The target is a thioesterase superfamily protein from Megamonas hypermegale. The site is a surface of β-strands with an adjoining loop, and the binder is a nanobody that meets it mainly through CDR2 and CDR3. All structures here are modelled, and their effects on binding are computed rather than measured.

Target sequence: MIKELKTGIIGVAKTIVNEQNTAKAMKSGTLDVFATPCMCALMEEASCSCINAYLDEGCGTVGISLNITHDRPSAIGDEIVATATLIKIEGRKLTFEVQAKDDDKIIGKGTHERFIINNEKFMAKLNK

Starting nanobody: EVQLVESGGGLVQPGRSLTLSCAASGFTVSENFMGWYRQAPGKQRELVAAILLTSTVYADSVKGRFTISRDNAKNSIYLQMNSLRPEDTALYYCAKIDDDSPNIDEVSAVAYWGQGTQVTVSS

Structure prediction before any mutation:
């Protein structure tokens, strides 16, 4: 594969708000609204989707920071779409602008950093 | 109706500065990805700078010299171009960029184009 990793590329991930991804279900609140940690997870999924095809075999990324706001609530049944745009590359560190939408209205946004790693080497260090 | 109106192009000497402006109507610039693209003679249209919801992206060739900005009250974006070089000579286009496109570098990512403003850098 000869695709070069460049700023400007976009990844997408989608979910539907259900009884398993509410604040109540996640114990991150008491209400049946889309949980903030689930929005964050979806934003991470979009970030991975953005760059997956550009990684060498045996490589992945690990998340190192999220700085976001969750600005609007979403109800059970809503479709949530997260997008991640690669905005900076610093060696193996990747910075994304992330956003989430419900019915084309922005419900959250911010930045996310991930680090490119060799999967086997990373897990070896963790286990020892 | 979406409209993008560029202004500020002209003839300038190398090393000088120019500011391009783009007034938008029919949508809110602060809620959308916006950008400046350029097309030099004999070349393909390329991304110069994009302004996202919270971040900016620049082509390597202009990084450090050009700055994209947004004025929400005027529903406008700007491109401050410093230290201009002859290779910056191009027709510059304001663009509204789709946030569901696979890559903002590609012209296929652009939902709406302005008519363009010419920048010529020559002694």
């Amino acid at each position: 594969m000869i695709k070069e990793l460049k700023t400007g590329i976009i990844g997408v991930a989608k979910t539907i708000v259900n009884e398993q991804n509410t604040a109540k279900a996640m114990k991150s609140g008491t209400l049946d609204v889309f949980a903030t940690p689930c929005m964050c997870a979806l934003m991470e999924e979009a970030s991975c989707s953005c760059i997956n095809a550009y990684l060498d075999e045996g490589c992945g990324t690990v998340g190192i920071s999220l700085n976001i706001t969750h600005d609007r609530p979403s109800a059970i049944g809503d479709e949530i779409v997260a997008t991640a745009t690669l905005i900076k590359i610093e060696g193996r560190k990747l910075t994304f602008e992330v956003q989430a939408k419900d019915d084309d209205k922005i419900i959250g946004k911010g930045t996310h950093e991930r680090f490119i790693i060799n999967n086997e080497k990373f897990m070896a260090k963790l286990n020892k | 109706e979406v409209q993008l109106v560029e202004s500020g192009g002209g003839l300038v000497q190398p090393g000088r500065s120019l500011t391009l402006s783009c007034a938008a109507s029919g949508f809110t610039v602060s809620e959308n990805f916006m950008g400046w693209y350029r097309q030099a003679p004999g070349k393909q249209r390329e991304l110069v700078a994009a302004i996202l919801l919270t971040s900016t992206v620049y082509a390597d060739s202009v990084k450090g010299r050009f700055t994209i900005s947004r004025d929400n009250a005027k529903n406008s974006i700007y491109l401050q171009m410093n230290s201009l070089r002859p290779e910056d000579t191009a027709l510059y286009y304001c663009a509204k960029i789709d946030d569901d496109s696979p890559n903002i570098d590609e012209v296929s990512a652009v939902a709406y184009w302005g008519q363009g403003t010419q920048v010529t850098v020559s002694s």

Numbering runs sequentially along each chain, not by an antibody scheme. Each variant is made from, and compared with, the best design so far, called the incumbent. Edits are always to the binder.

In CDR2, Leu52 rests against target Thr85 and Glu97, while Leu53 touches target Gln99, Ile106 and Lys109 and hydrogen-bonds through its backbone to Glu97. What does Leu52→Lys/Leu53→Tyr do?

Result: The pair is predicted to impair binding. No reliable bound structure emerges, so contacts cannot explain the loss, and neither edit can be blamed alone.

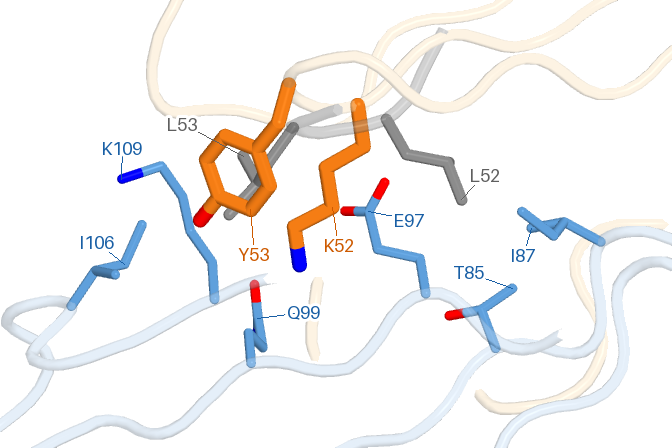
Leu52→Lys/Leu53→Tyr is overlaid on the incumbent's pose, with old side chains gray, new ones orange and target residues, including Thr85, Glu97 and Ile106, blue. Dashes in these pictures mark polar contacts in a single prediction; a bond that most other predictions lack is treated as absent in the text.

Binder Thr54 touches target Lys109 and hydrogen-bonds to target Glu97 through both backbone and side chain. How does Thr54→Ile fare?

Result: It ranks higher and becomes the incumbent. Ile54 keeps the backbone bond and nestles against target Glu97, Lys109 and Gly110. Covering the carbon stems of those charged side chains is probably worth more than the lost hydroxyl bond.

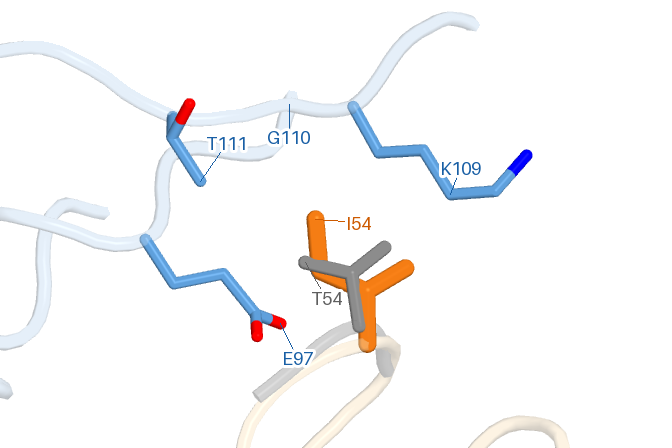
Thr54→Ile beside target Glu97, Lys109 and Gly110.

Binder Ser55 touches target Ile87 and hydrogen-bonds to Glu97, while Pro102 in CDR3 pairs backbones with target Ile10. What follows from Ser55→Arg/Pro102→Ser?

Result: The variant comes out far behind in the prediction and cannot be placed with confidence. Arginine may crowd the serine's space, or losing proline may loosen CDR3, but the two effects are not separated.

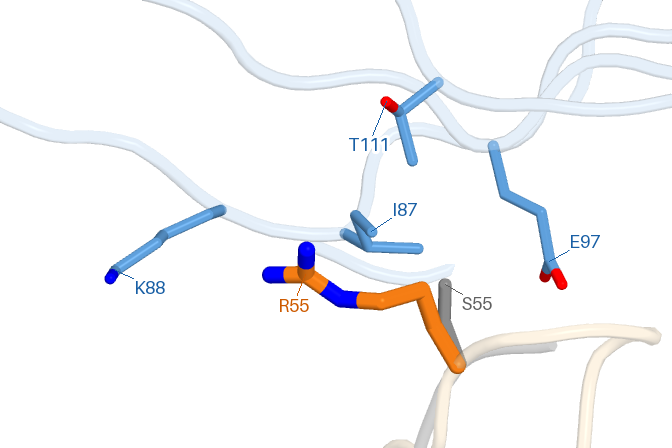
Ser55→Arg near target Ile87, Lys88 and Glu97.

Binder Ile54 lies against target Glu97, Lys109 and Gly110. How does Ile54→Arg compare?

Result: It is computed to be strongly unfavorable, and its position on the target is uncertain. Although a glutamate is close, a long cation may fit poorly and be repelled by Lys109.

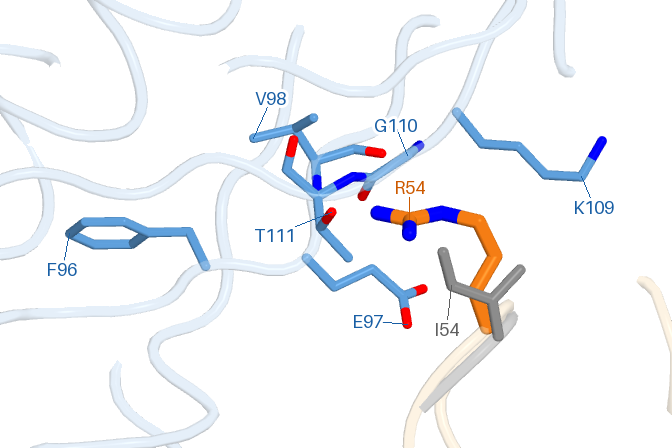
Ile54→Arg overlaid on the incumbent's pose, with target Glu97, Lys109 and Gly110.

With the same isoleucine contacts as the baseline, what does Ile54→His do?

Result: This variant ranks lower. His54 retains the backbone bond to target Glu97 and adds a hydrogen bond to the Gly110 backbone, but no longer touches Lys109. Nonpolar fit again seems to matter more here than an extra polar bond.

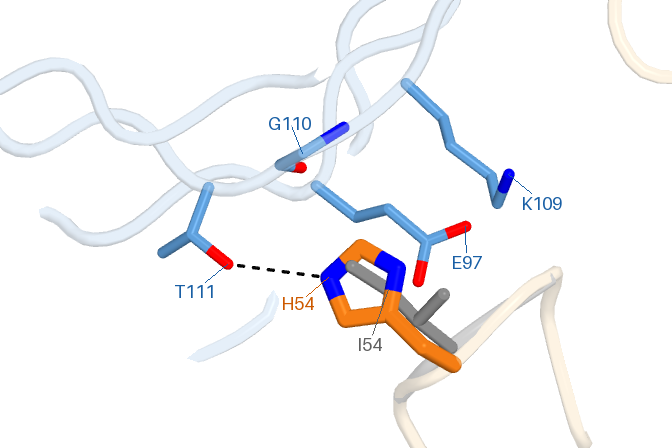
Ile54→His with target Glu97, Lys109 and Gly110.

Ile104 in CDR3 pairs backbones with target Gly8 and sits against both Gly8 and Ile10. What is the effect of Ile104→Phe?

Result: The edit is predicted to be highly deleterious, and no dependable complex is obtained. The ring may be too bulky for a spot where the two backbones approach closely.

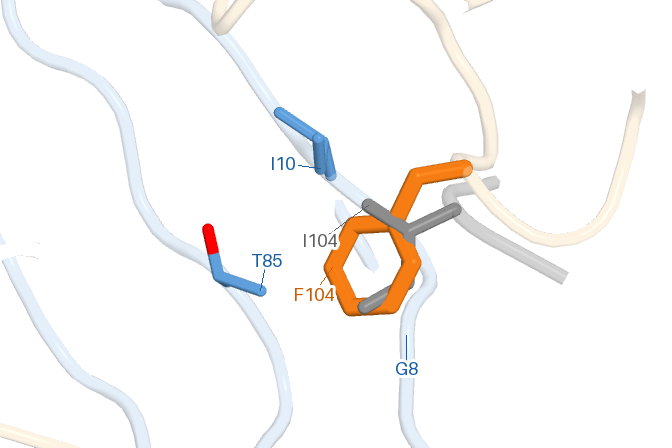
Ile104→Phe among target Gly8, Ile10 and Thr85.

Binder Leu52 contacts target Thr85 and Glu97. Where does Leu52→Trp rank?

Result: It ranks far lower, with no clear binding geometry. A plausible reading is that the indole cannot fit the space that leucine fills against the strands.

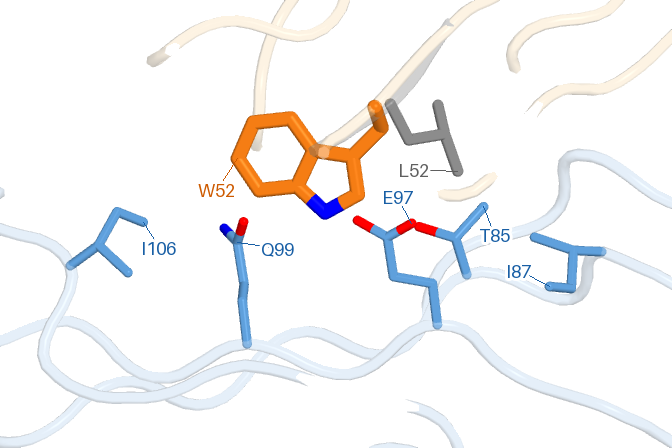
Leu52→Trp superposed on the incumbent's pose, near target Thr85, Ile87 and Glu97.

Binder Ile54 still covers target Glu97, Lys109 and Gly110. What happens with Ile54→Val?

Result: The edit is predicted to be about neutral, and isoleucine stays. Valine keeps the same neighbors and backbone bond, suggesting that a compact, branched hydrocarbon is enough even when one carbon smaller.

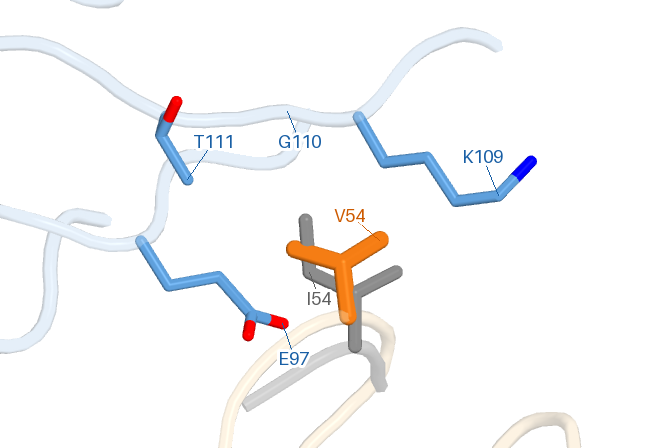
Ile54→Val next to target Glu97, Lys109 and Gly110.

Binder Ser101 only grazes target Ile10, whereas Ile104 lies against target Gly8 and Ile10. How does Ser101→Ala/Ile104→Val fare?

Result: It comes out roughly level in the prediction and is not kept. Ala101 remains peripheral. Val104 holds the backbone bond and contact with Gly8 but loses Ile10, and binder Val57 loses its contact with target Ile87. The preserved backbone pairing may be what matters most at 104.

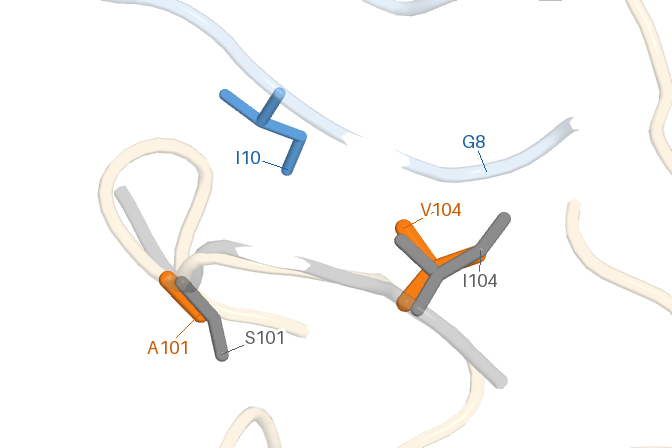
Ser101→Ala/Ile104→Val with target Gly8 and Ile10.

Binder Leu52 touches target Thr85 and Glu97, and Ser55 touches target Ile87 while hydrogen-bonding to Glu97. What does Leu52→Arg/Ser55→Arg bring?

Result: Together the edits are predicted to impair binding severely, and the variant has no trustworthy placement. The arginines' bulk and charge may disrupt the close fit around Glu97, though their separate shares are unknown.

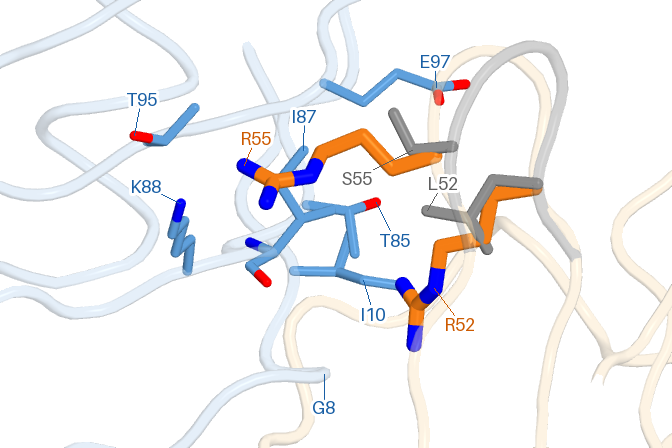
Leu52→Arg/Ser55→Arg overlaid on the incumbent's pose, with target Thr85, Ile87 and Glu97.

Binder Leu53 now touches target Gln99 and Ile106, with its backbone bonded to Glu97, and binder Asn103 rests on target Ile9. How does Leu53→Ile/Asn103→Asp compare?

Result: The variant comes out ahead in the prediction, and both edits are carried forward. Ile53 keeps the backbone bond and Ile106 but leaves Gln99. Asp103 stays on Ile9 and gains a salt bridge to target Lys6. That charge pair could help, as could isoleucine's preference for an extended backbone, but neither edit is tested alone.

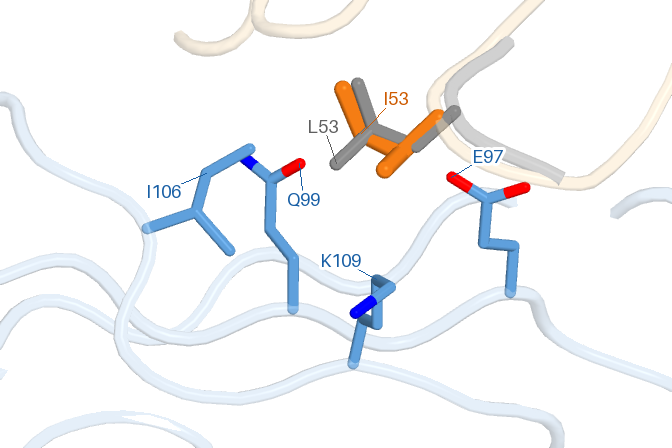
Leu53→Ile beside target Glu97, Gln99 and Ile106.

Val57 in CDR2 leans on target Ile87. What is the effect of Val57→Glu?

Result: The change is computed to be very unfavorable, leaving the bound arrangement unresolved. A carboxylate against a hydrocarbon side chain would probably shed water without finding a compensating partner.

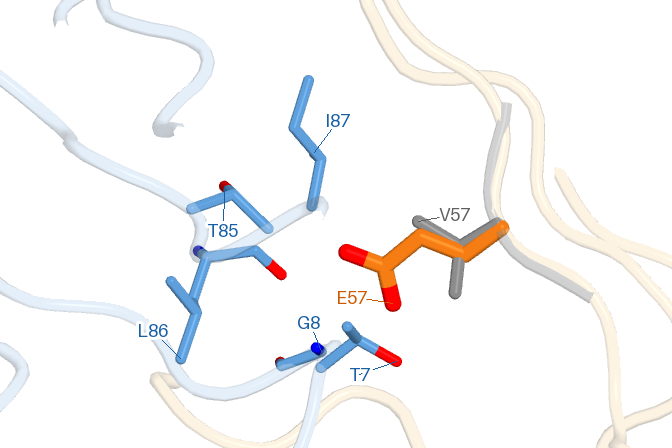
Val57→Glu superposed on the incumbent's pose, near target Thr85, Leu86 and Ile87.

Binder Asp103 forms a salt bridge with target Lys6 and touches Ile9. Where does Asp103→Tyr rank?

Result: It ranks much lower. Tyr103 touches both Lys6 and Ile9, but the salt bridge is gone. Since uncharged asparagine also served here earlier, the ring's size may contribute alongside the lost charge.

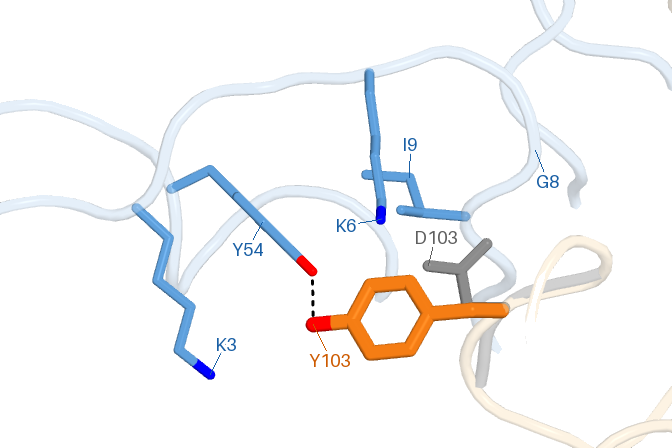
Asp103→Tyr with target Lys6, Gly8 and Ile9.

Phe33 in CDR1 lies against target Gln99. What does Phe33→Gln do?

Result: It is predicted to be deleterious. Gln33 hydrogen-bonds to target Thr85 instead, and binder Glu31 gains a salt bridge to target Arg72 and hydrogen bonds to Lys101 and Ile106. Binder Ser55, however, fits less closely against target Glu97. The added polar contacts apparently fail to repay the lost packing.

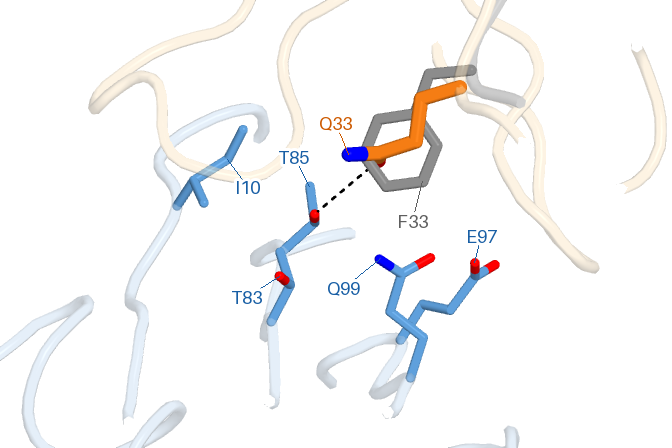
Phe33→Gln near target Thr85, Glu97 and Gln99.

Asp105 in CDR3 makes a salt bridge with target Lys6. How does Asp105→Asn fare?

Result: The edit is predicted to improve binding and joins the incumbent. Asn105 lies against Lys6 and hydrogen-bonds to the backbone of target Thr7, while binder Phe33 loses touch with target Gln99. An amide can donate a hydrogen bond where a carboxylate cannot, and it may also ease repulsion within this acidic loop.

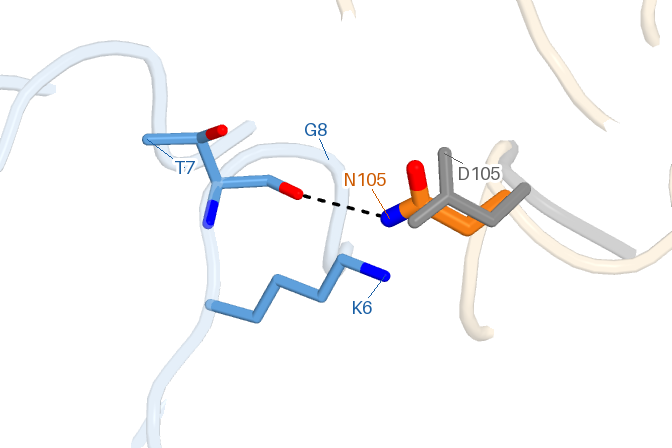
Asp105→Asn with target Lys6, Thr7 and Gly8.

Binder Val57 contacts target Ile87. What follows from Val57→Leu?

Result: Predicted binding is essentially unchanged, so valine stays. Leu57 also meets Ile87, binder Phe33 regains target Gln99, and binder Ser55 packs less against target Glu97. The position seems to tolerate a little more size if it remains nonpolar.

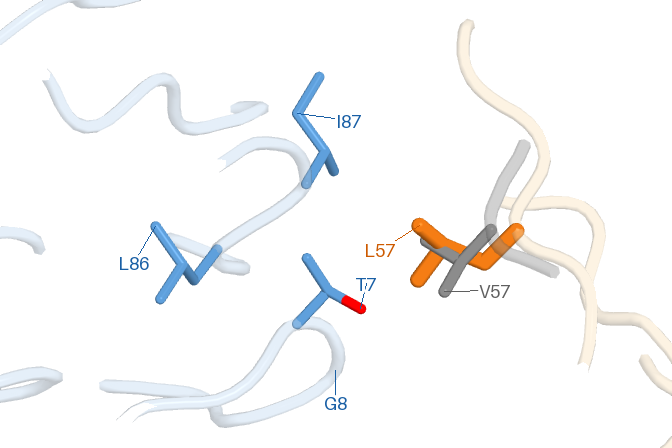
Val57→Leu beside target Leu86 and Ile87.

The best design overall carries Leu53→Ile/Thr54→Ile/Asn103→Asp/Asp105→Asn. It ranks far higher than the start, and its interface is predicted with confidence.

Final nanobody: EVQLVESGGGLVQPGRSLTLSCAASGFTVSENFMGWYRQAPGKQRELVAAILIISTVYADSVKGRFTISRDNAKNSIYLQMNSLRPEDTALYYCAKIDDDSPDINEVSAVAYWGQGTQVTVSS

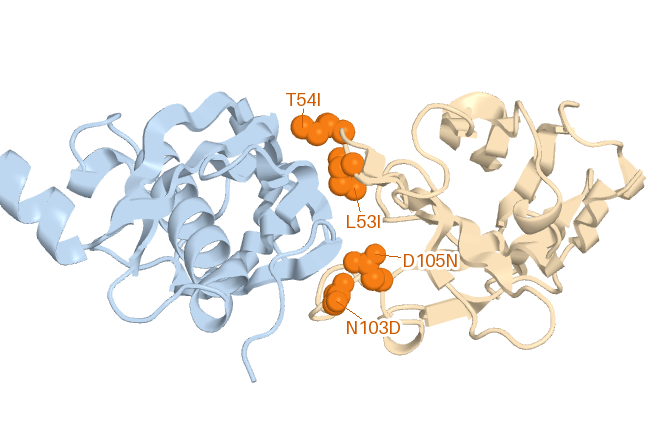
The whole final complex, with the target pale blue, the binder pale orange and side chains that differ from the start as orange spheres.

The predictions favor a binder held by backbone hydrogen bonds in two places: binder positions 53 to 55 around target Glu97, and binder Pro102 and Ile104 along target Ile10 and Gly8. In CDR2 they favor aliphatic side chains, with leucine at 52, isoleucine or valine at 54, and valine or leucine at 57 facing target Ile87. Isoleucine at 53 is supported only together with aspartate at 103, and the small, hydrogen-bonding Ser55 is never varied alone.

In CDR3 they favor isoleucine or perhaps valine at 104, neutral asparagine at 105, and a small polar residue such as aspartate at 103, which touches target Ile9 but no longer shows its salt bridge in the final model. Binder Asp99 bonds to target Gln99 and Lys101, though no variant tests it.

The predictions disfavor aromatic rings at 52, 103 and 104, arginine or histidine at 54, glutamate at 57 and glutamine in place of Phe33. Every variant that brings lysine or arginine to the positions around target Glu97 also ranks lower, so the modelled preference there is for close fit and backbone bonding over an opposite charge.